The surface that this binder covers is a patch of helices and loops, rich in aliphatic and aromatic side chains, with a few charged residues among them. It belongs to a protein from the TACK group annotated as 3-dehydroquinate dehydratase, and the sequence shown may be one domain of it. The binder is a minibinder of 87 residues. All structures and binding effects described here are computed, not measured.

Target sequence: MTVAEVSKSFGPLKAVKELSLTVEPGEIRGLLGPNGSGKSTTMKIILGVLKPDSGSINVCGVDVGSKPVEARRHIGYVPETPFLYEYLSAAEYLDLVGVAYGLSREDRKKRAGELLIALQMDNHVNEVMSGFSQGMRQKIALISALMHRPKVLILDEPLNGLDPRSARIVKEILHRLAGDGVSILFSTHVLEIADAICSKITIINEGSIIAEGTSQEIKAMAGLKSSSLEDVFLKLTGSEDTVQVVEALRL

Starting binder sequence: MSLKDFFSEEQVSKLLFYREKMQVAFSRVGGGEEFNKIVNETLFKSSSPNFVEELERELRKKIDESFPDKKEELNELIDEFIEEFNK

Predicted structure:
């Protein structure tokens, strides 16, 4: 998946500023930044649900700008706040998703069943989703995103609302998908999550990438041997002197 | 009865994609929760071949009532959805 020099403004707000990002097959990329830094805007542009002012996005050889519906078929998406068809059961919703992606009846049933068991939702399959907790909604959103075996997985704060056991299961699923060659981009504002899961981290602030690399490389850019990723993030995104920020980036 | 009984796989795919796209647009004008409510209520009331027509009608009515300063932008997106869905 490749994002090339993408910009997006909403009136005077420059939400994304000439952003370039490549996520390789099998890579788990963390997109790290504060709320309002451009994380969700970038993800929505990759999905083709938000049109950029300039630049291009390529997903599995498909240009998102010209063929957004075709590109979307290669992408699994989990938003921070999932939308659910409240009057459907989980089974009915997942079957509808399987139809949208052209899965056979047999494959839809088998695939949904496997994912429901993996995420410990198999006892809720026939329940109407209006009564689901936040954690249950997140699990269904992830299951729906995986129904069609996407080549690219985009997750906005995916562990939010999950209990520790479910969070561990999700982490294990992400590592397995990456091992199978899936490109994974996920957002977080929690440095510990990014450090524990991601092979590479992209730090975004005020619509721009300010640092990119492994946890170790980012710490080295800050010139601090024992600094946490939180300390590096504060130095790169805080109200630090411009000279200090420039020196931290020149390693 | 479900949407898959009335629409092709391609139409269901476009419906799910454009629901995402419209939700983003309505959220930007402060109408994201209202958009979600309209989708769910329309689906509940009209699990039928008329669902898309009824959804279009309810969304345009809401735009006129609550988002008149964004009418052109939002209606253009609804026009795009209807055009693509009927291909």
């Amino acid at each position: 998946m490749t994002v090339a020099e993408v910009s997006k403004s909403f009136g005077p707000l420059k939400a994304v500023k000439e952003l370039s990002l490549t996520v390789e097959p099998g890579e788990i990329r963390g997109l790290l930044g504060p709320n309002g830094s451009g994380k969700s805007t970038t993800m929505k542009i990759i999905l083709g649900v938000l049109k950029p002012d300039s630049g291009s996005i390529n997903v599995c050889g498909v240009d998102v700008g010209s063929k957004p519906v075709e590109a979307r078929r290669h992408i699994g998406y989990v938003p921070e706040t999932p939308f659910l068809y409240e009057y459907l059961s989980a089974a009915e919703y997942l079957d509808l998703v399987g139809v949208a992606y052209g899965l056979s009846r047999e494959d839809r049933k088998k695939r949904a069943g496997e994912l429901l068991i993996a995420l410990q939702m198999d006892n809720h399959v026939n329940e109407v989703m209006s009564g689901f907790s936040q954690g249950m909604r997140q699990k269904i959103a992830l299951i729906s995103a995986l129904m069609h075996r996407p080549k690219v997985l985009i997750l906005d704060e995916p562990l939010n609302g999950l209990d520790p056991r479910s969070a561990r299961i999700v982490k294990e699923i992400l590592h397995r998908l990456a091992g199978d060659g899936v490109s994974i981009l996920f957002s977080t504002h929690v440095l510990e999550i990014a450090d524990a899961i991601c092979s590479k981290i992209t730090i975004i602030n005020e619509g721009s990438i300010i640092a990119e690399g492994t946890s170790q490389e980012i710490k080295a850019m800050a010139g601090l041997k024992s600094s946490s990723l939180e300390d590096v993030f504060l130095k790169l995104t805080g109200s630090e002197d411009t000279v200090q920020v420039v020196e931290a980036l020149r390693l | 009865m479900s949407l898959k009984d009335f629409f092709s796989e391609e139409q269901v795919s476009k419906l799910l994609f454009y629901r995402e796209k419209m939700q983003v647009a309505f959220s930007r004008v402060g109408g994201g929760e209202e958009f979600n409510k309209i989708v769910n209520e329309t689906l509940f009331k009209s699990s039928s071949p008329n669902f898309v027509e009824e959804l279009e009608r309810e969304l345009r009515k809401k735009i006129d009532e609550s988002f008149p300063d964004k009418k052109e932008e939002l209606n253009e997106l609804i026009d795009e959805f209807i055009e693509e869905f009927n291909k």

In the starting model, the binder's first helix lays V12, S13 and L16 against the target helix that carries L96, V97 and A100. Further along, binder F17 sits between the target's V49 loop and V69 helix, and binder E20 forms a salt bridge with target R72. The binder's second helix follows the target loop from F83 to Y87, where binder N40 hydrogen-bonds to the backbone.

Each variant is compared with the parent sequence, meaning the best design up to that point. A mutation is carried forward only if its variant ranks higher.

What does E9S do in the binder's first helix?

Predicted affinity increases with E9S. The glutamate only grazes target V99, A100 and G102, whereas the serine rests against V99 and hydrogen-bonds to its backbone. Backbone carbonyls near the end of a helix often lack partners, so a short hydroxyl donor plausibly suits this spot. Although binder R19 loses its contact with target Y85, E9S becomes part of the parent sequence.

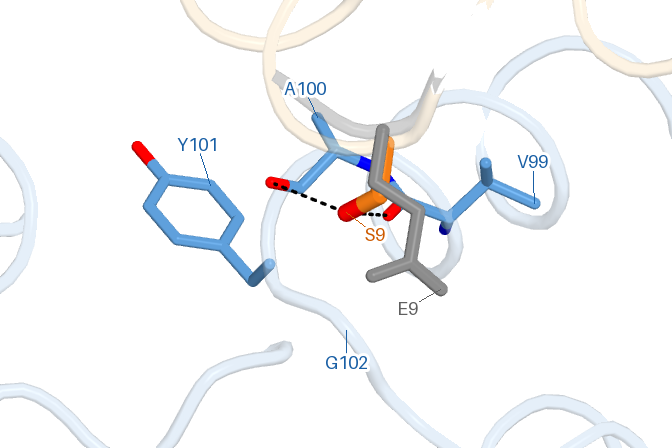
E9S is shown with the old side chain in gray, the new one in orange, and target V99, A100, Y101 and G102 in blue. Each close-up shows one of several predicted models, with close polar atoms joined by dashes; some don't hold up in repeat predictions, and the text doesn't count them.

How does R19Y fare beside the target's aromatic loop?

The R19Y variant ranks lower than the parent sequence. Arginine and tyrosine both reach target F83 from the first helix, so the ring gains no new partner, and binder V39 loses its own contact with F83. The tyrosine may disturb the way its neighbors fit around that residue.

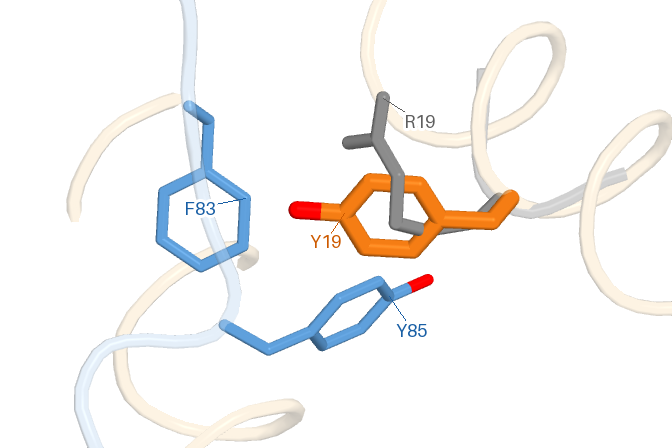
R19Y appears with target F83 and Y85.

What happens when S9D puts an aspartate at binder position 9?

S9D scores below the parent sequence. Aspartate still touches target V99, but the hydrogen bond to the backbone is gone. A carboxylate cannot donate a hydrogen bond as a hydroxyl can, which may explain why both acidic residues trail serine here. The binder keeps S9.

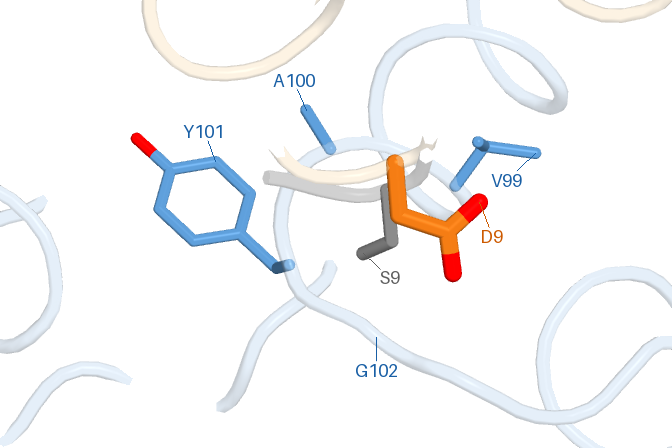
S9D is drawn beside target V99, A100, Y101 and G102.

What is the effect of N36L in the second helix?

With N36L, predicted affinity decreases. Leucine lies against target F83 just as asparagine does, but binder N40, one turn away, loses its hydrogen bond to the backbone of target L84. A hydrophobic residue looks like a natural partner for phenylalanine, yet here it seems to come at the cost of a neighboring polar contact.

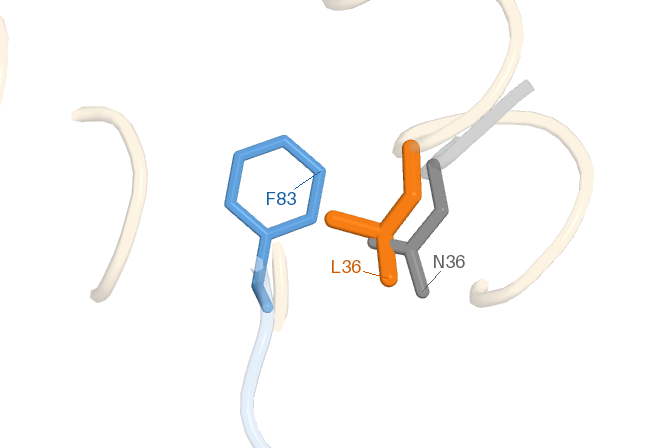
N36L is shown next to target F83.

How does the interface respond to L16E?

L16E ranks far lower than the parent sequence. The leucine, on the first helix, nestles against target Y85 and V97. The variant cannot be placed on the target with confidence, so its contacts are unknown. A likely cause is the cost of stripping water from a charged group and burying it among largely nonpolar side chains.

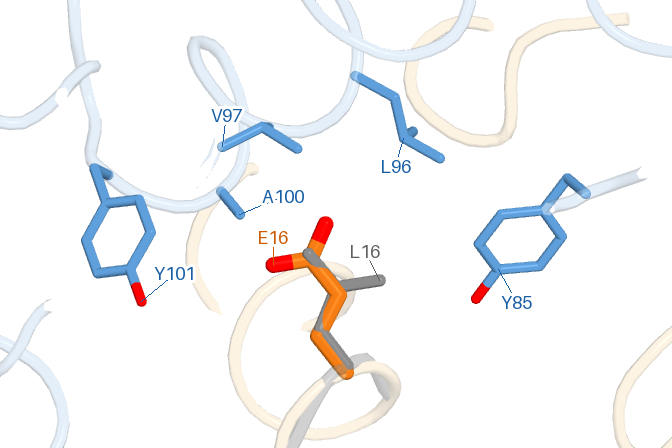
L16E is overlaid on the pose of the parent sequence, with target Y85, L96, V97, A100 and Y101.

Does F44L, which removes a ring from the second helix, make a difference?

F44L scores about level with the parent sequence. Leucine takes over the phenylalanine's contact with target Y87, suggesting that this contact does not depend on two aromatic rings meeting. With no gain from the exchange, the binder retains F44.

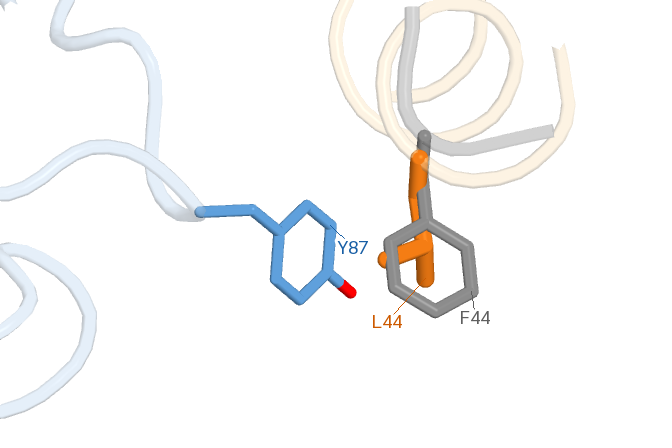
F44L is pictured with target Y87.

What comes of moving a side-chain branch with L43I?

Predicted affinity is essentially unchanged by L43I. Both isomers rest on target Y85 from the second helix. Isoleucine branches closer to the backbone but has the same nonpolar bulk, and the tyrosine appears to accept either shape.

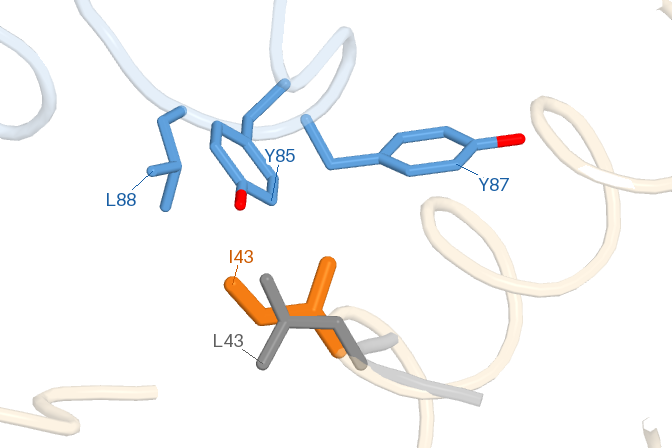
L43I is seen alongside target Y85, Y87 and L88.

And what about L43M at the same position?

L43M ranks about the same as the parent sequence. The longer, more flexible methionine keeps the contact with target Y85 and also reaches target L88. An added contact does not necessarily bring a predicted benefit, and L43 stays in the binder.

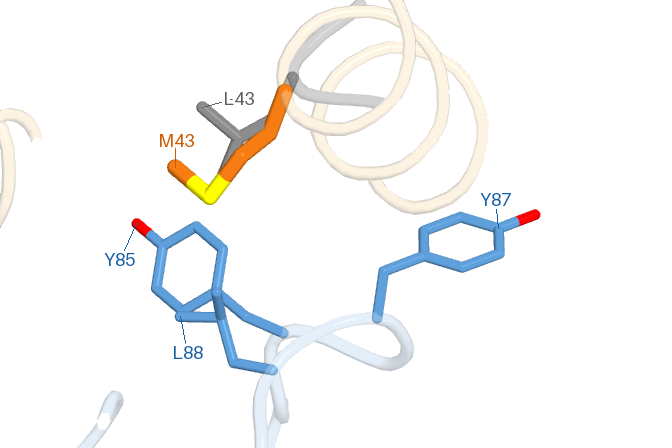
L43M is displayed with target Y85, Y87 and L88.

What does K4M do in the loop near the binder's N-terminus?

The K4M variant scores below the parent sequence. Lysine forms a salt bridge with target D95 and touches target V99, though it also sits near the positive charge of target R108. Methionine lies against target D95, L96 and V99 but cannot form the salt bridge, and binder N40 loses contact with target F83. The charge pair is probably worth more than the added nonpolar contact and the relief from repulsion.

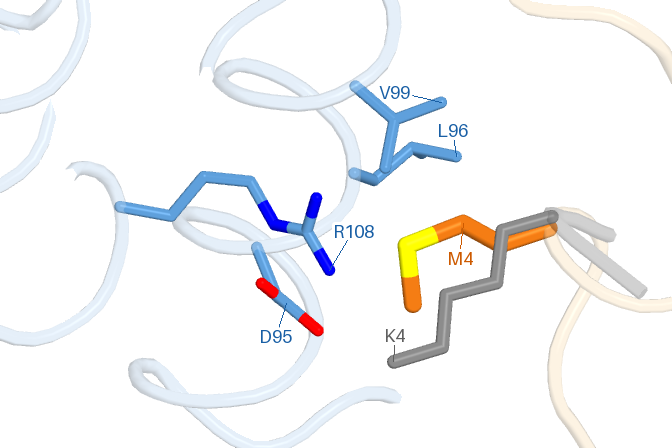
K4M is shown among target D95, L96, V99 and R108.

How does adding a hydroxyl through F44Y affect the design?

F44Y leaves predicted affinity about where it was. Tyrosine leans on target Y87 as phenylalanine does, and its hydroxyl finds no hydrogen bond to the target in the model. The mutation is not carried forward.

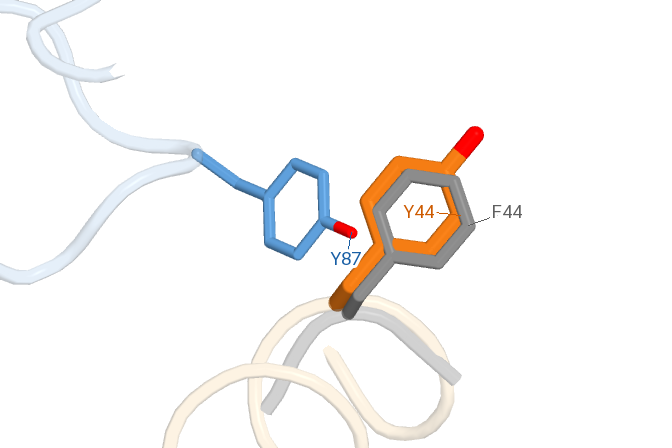
F44Y is drawn next to target Y87.

What follows from the larger ring of F44W?

This variant ranks roughly even with the parent sequence. For all its extra surface, tryptophan still meets only target Y87. Taken with the leucine and tyrosine results, this suggests that binder position 44 accepts a range of bulky side chains.

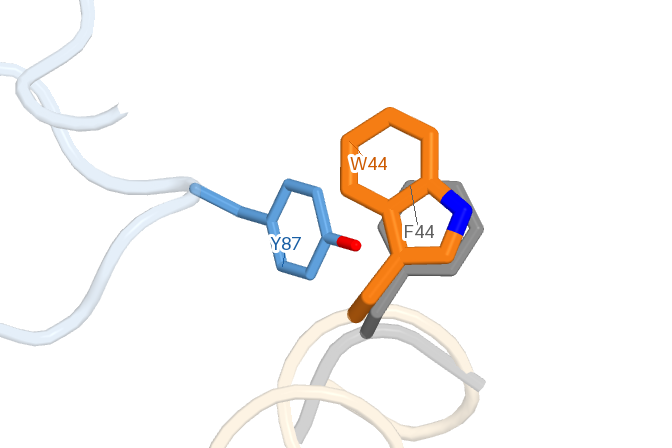
F44W appears beside target Y87.

Does L3M matter in the binder's N-terminal loop?

L3M makes no appreciable difference to predicted affinity. Leucine and methionine each sit against target L96, and as nonpolar residues of similar size they presumably cover it about equally well. The parent sequence keeps L3.

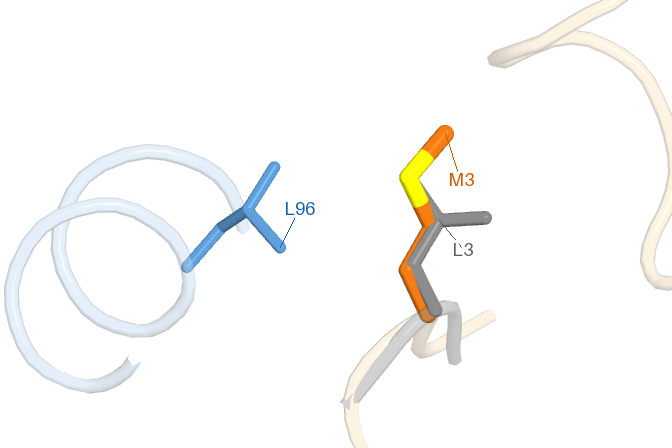
L3M is pictured next to target L96.

What happens when R28F trades a charge for a ring in the first helix?

R28F scores on a par with the parent sequence. Arginine contacts target F10, while phenylalanine touches both F10 and target L50. The contacts do not explain why this broader nonpolar fit brings no gain, and R28 remains in the binder.

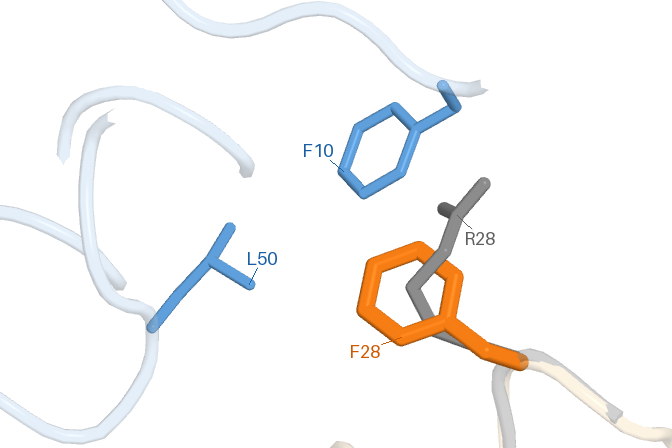
R28F is shown with target F10 and L50.

How does F17L compare, in the middle of the first helix?

Predicted affinity decreases with F17L. The phenylalanine spans target G48 and V49 on one side and target P68, V69 and R72 on the other. Leucine holds on to V69 alone. The broad, flat ring apparently bridges loop and helix in a way that leucine cannot. The same substitution is neutral at binder position 44, so its cost depends on the surroundings.

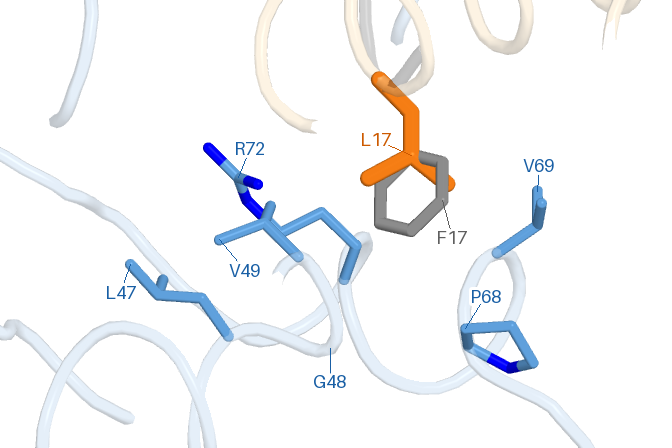
F17L is drawn amid target L47, G48, V49, P68, V69 and R72.

What is the result of removing a positive charge with K21Q?

The K21Q variant ranks alongside the parent sequence. Glutamine, like lysine, reaches from the first helix to target V49. A valine offers nothing to a charge, so the contact probably comes from the methylene groups that both side chains have. The binder stays with K21.

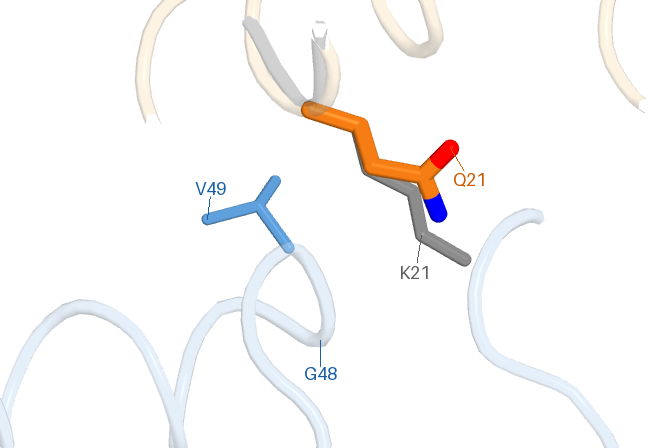
K21Q is seen beside target G48 and V49.

What does lengthening a first-helix side chain with V12L do?

V12L scores above the parent sequence. Valine touches target L96 and A100, and leucine keeps both while extending to target V99. These residues form a nonpolar face on adjacent helical turns, which the longer side chain likely covers more fully. V12L joins E9S in the parent sequence.

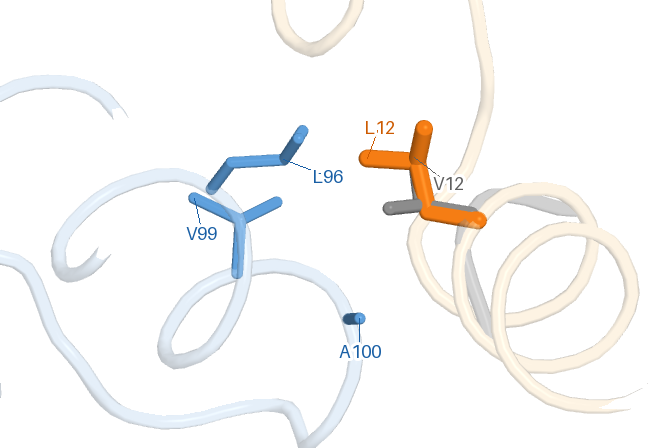
V12L is displayed with target L96, V99 and A100.

How does the charge reversal E41R play out in the second helix?

Predicted affinity holds about steady with E41R. The glutamate only brushes target Y87, and the arginine makes no consistent contact with the target. The position seems too peripheral for its charge to matter, and the mutation is left out.

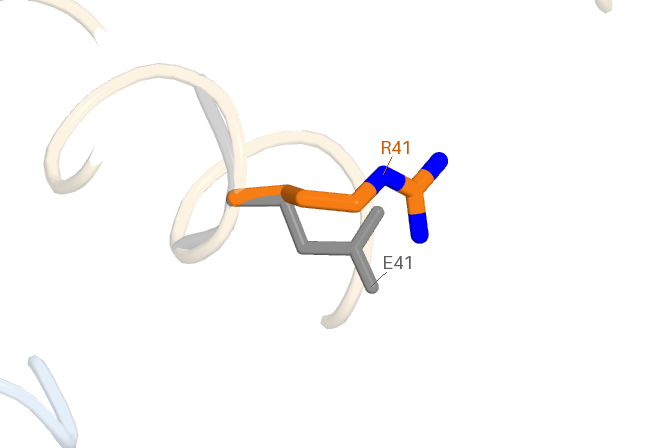
E41R is shown with no target residue near enough to be drawn.

The best design overall is E9S+V12L, which ranks higher than the starting binder and has a confidently predicted interface.

Final binder sequence: MSLKDFFSSEQLSKLLFYREKMQVAFSRVGGGEEFNKIVNETLFKSSSPNFVEELERELRKKIDESFPDKKEELNELIDEFIEEFNK

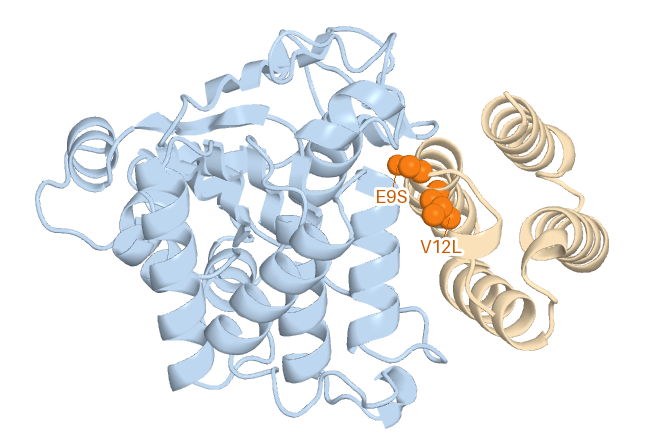
The whole final complex has the target in pale blue, the binder in pale orange, and the side chains that differ from the start as orange spheres.

Against this target, the predictions favor a first helix with closely fitted nonpolar side chains: leucine at binder position 12 over target L96, V99 and A100, leucine at 16 against target V97 and A100, and phenylalanine at 17 between target V49 and V69. They also favor specific polar partners beside that core. Serine at binder position 9 hydrogen-bonds to the backbone of target V99 and A100 in the final model, and lysine at 4 pairs with target D95. The salt bridge from binder E20 to target R72 and the hydrogen bonds from binder N40 to the backbone of target L84 and E86 appear in both the starting and final models, though no mutation tests them directly.

The predictions leave room for choice at binder positions 3, 43 and 44 among the hydrophobic or aromatic residues tried, and they tolerate the changes made at 21, 28 and 41. They weigh most heavily against a negative charge at binder position 16. They also disfavor an acidic residue at 9, leucine in place of the ring at 17, losing the salt bridge at 4, and tyrosine at 19 or leucine at 36, each of which is accompanied by the loss of a neighbor's contact with the target's F83 loop.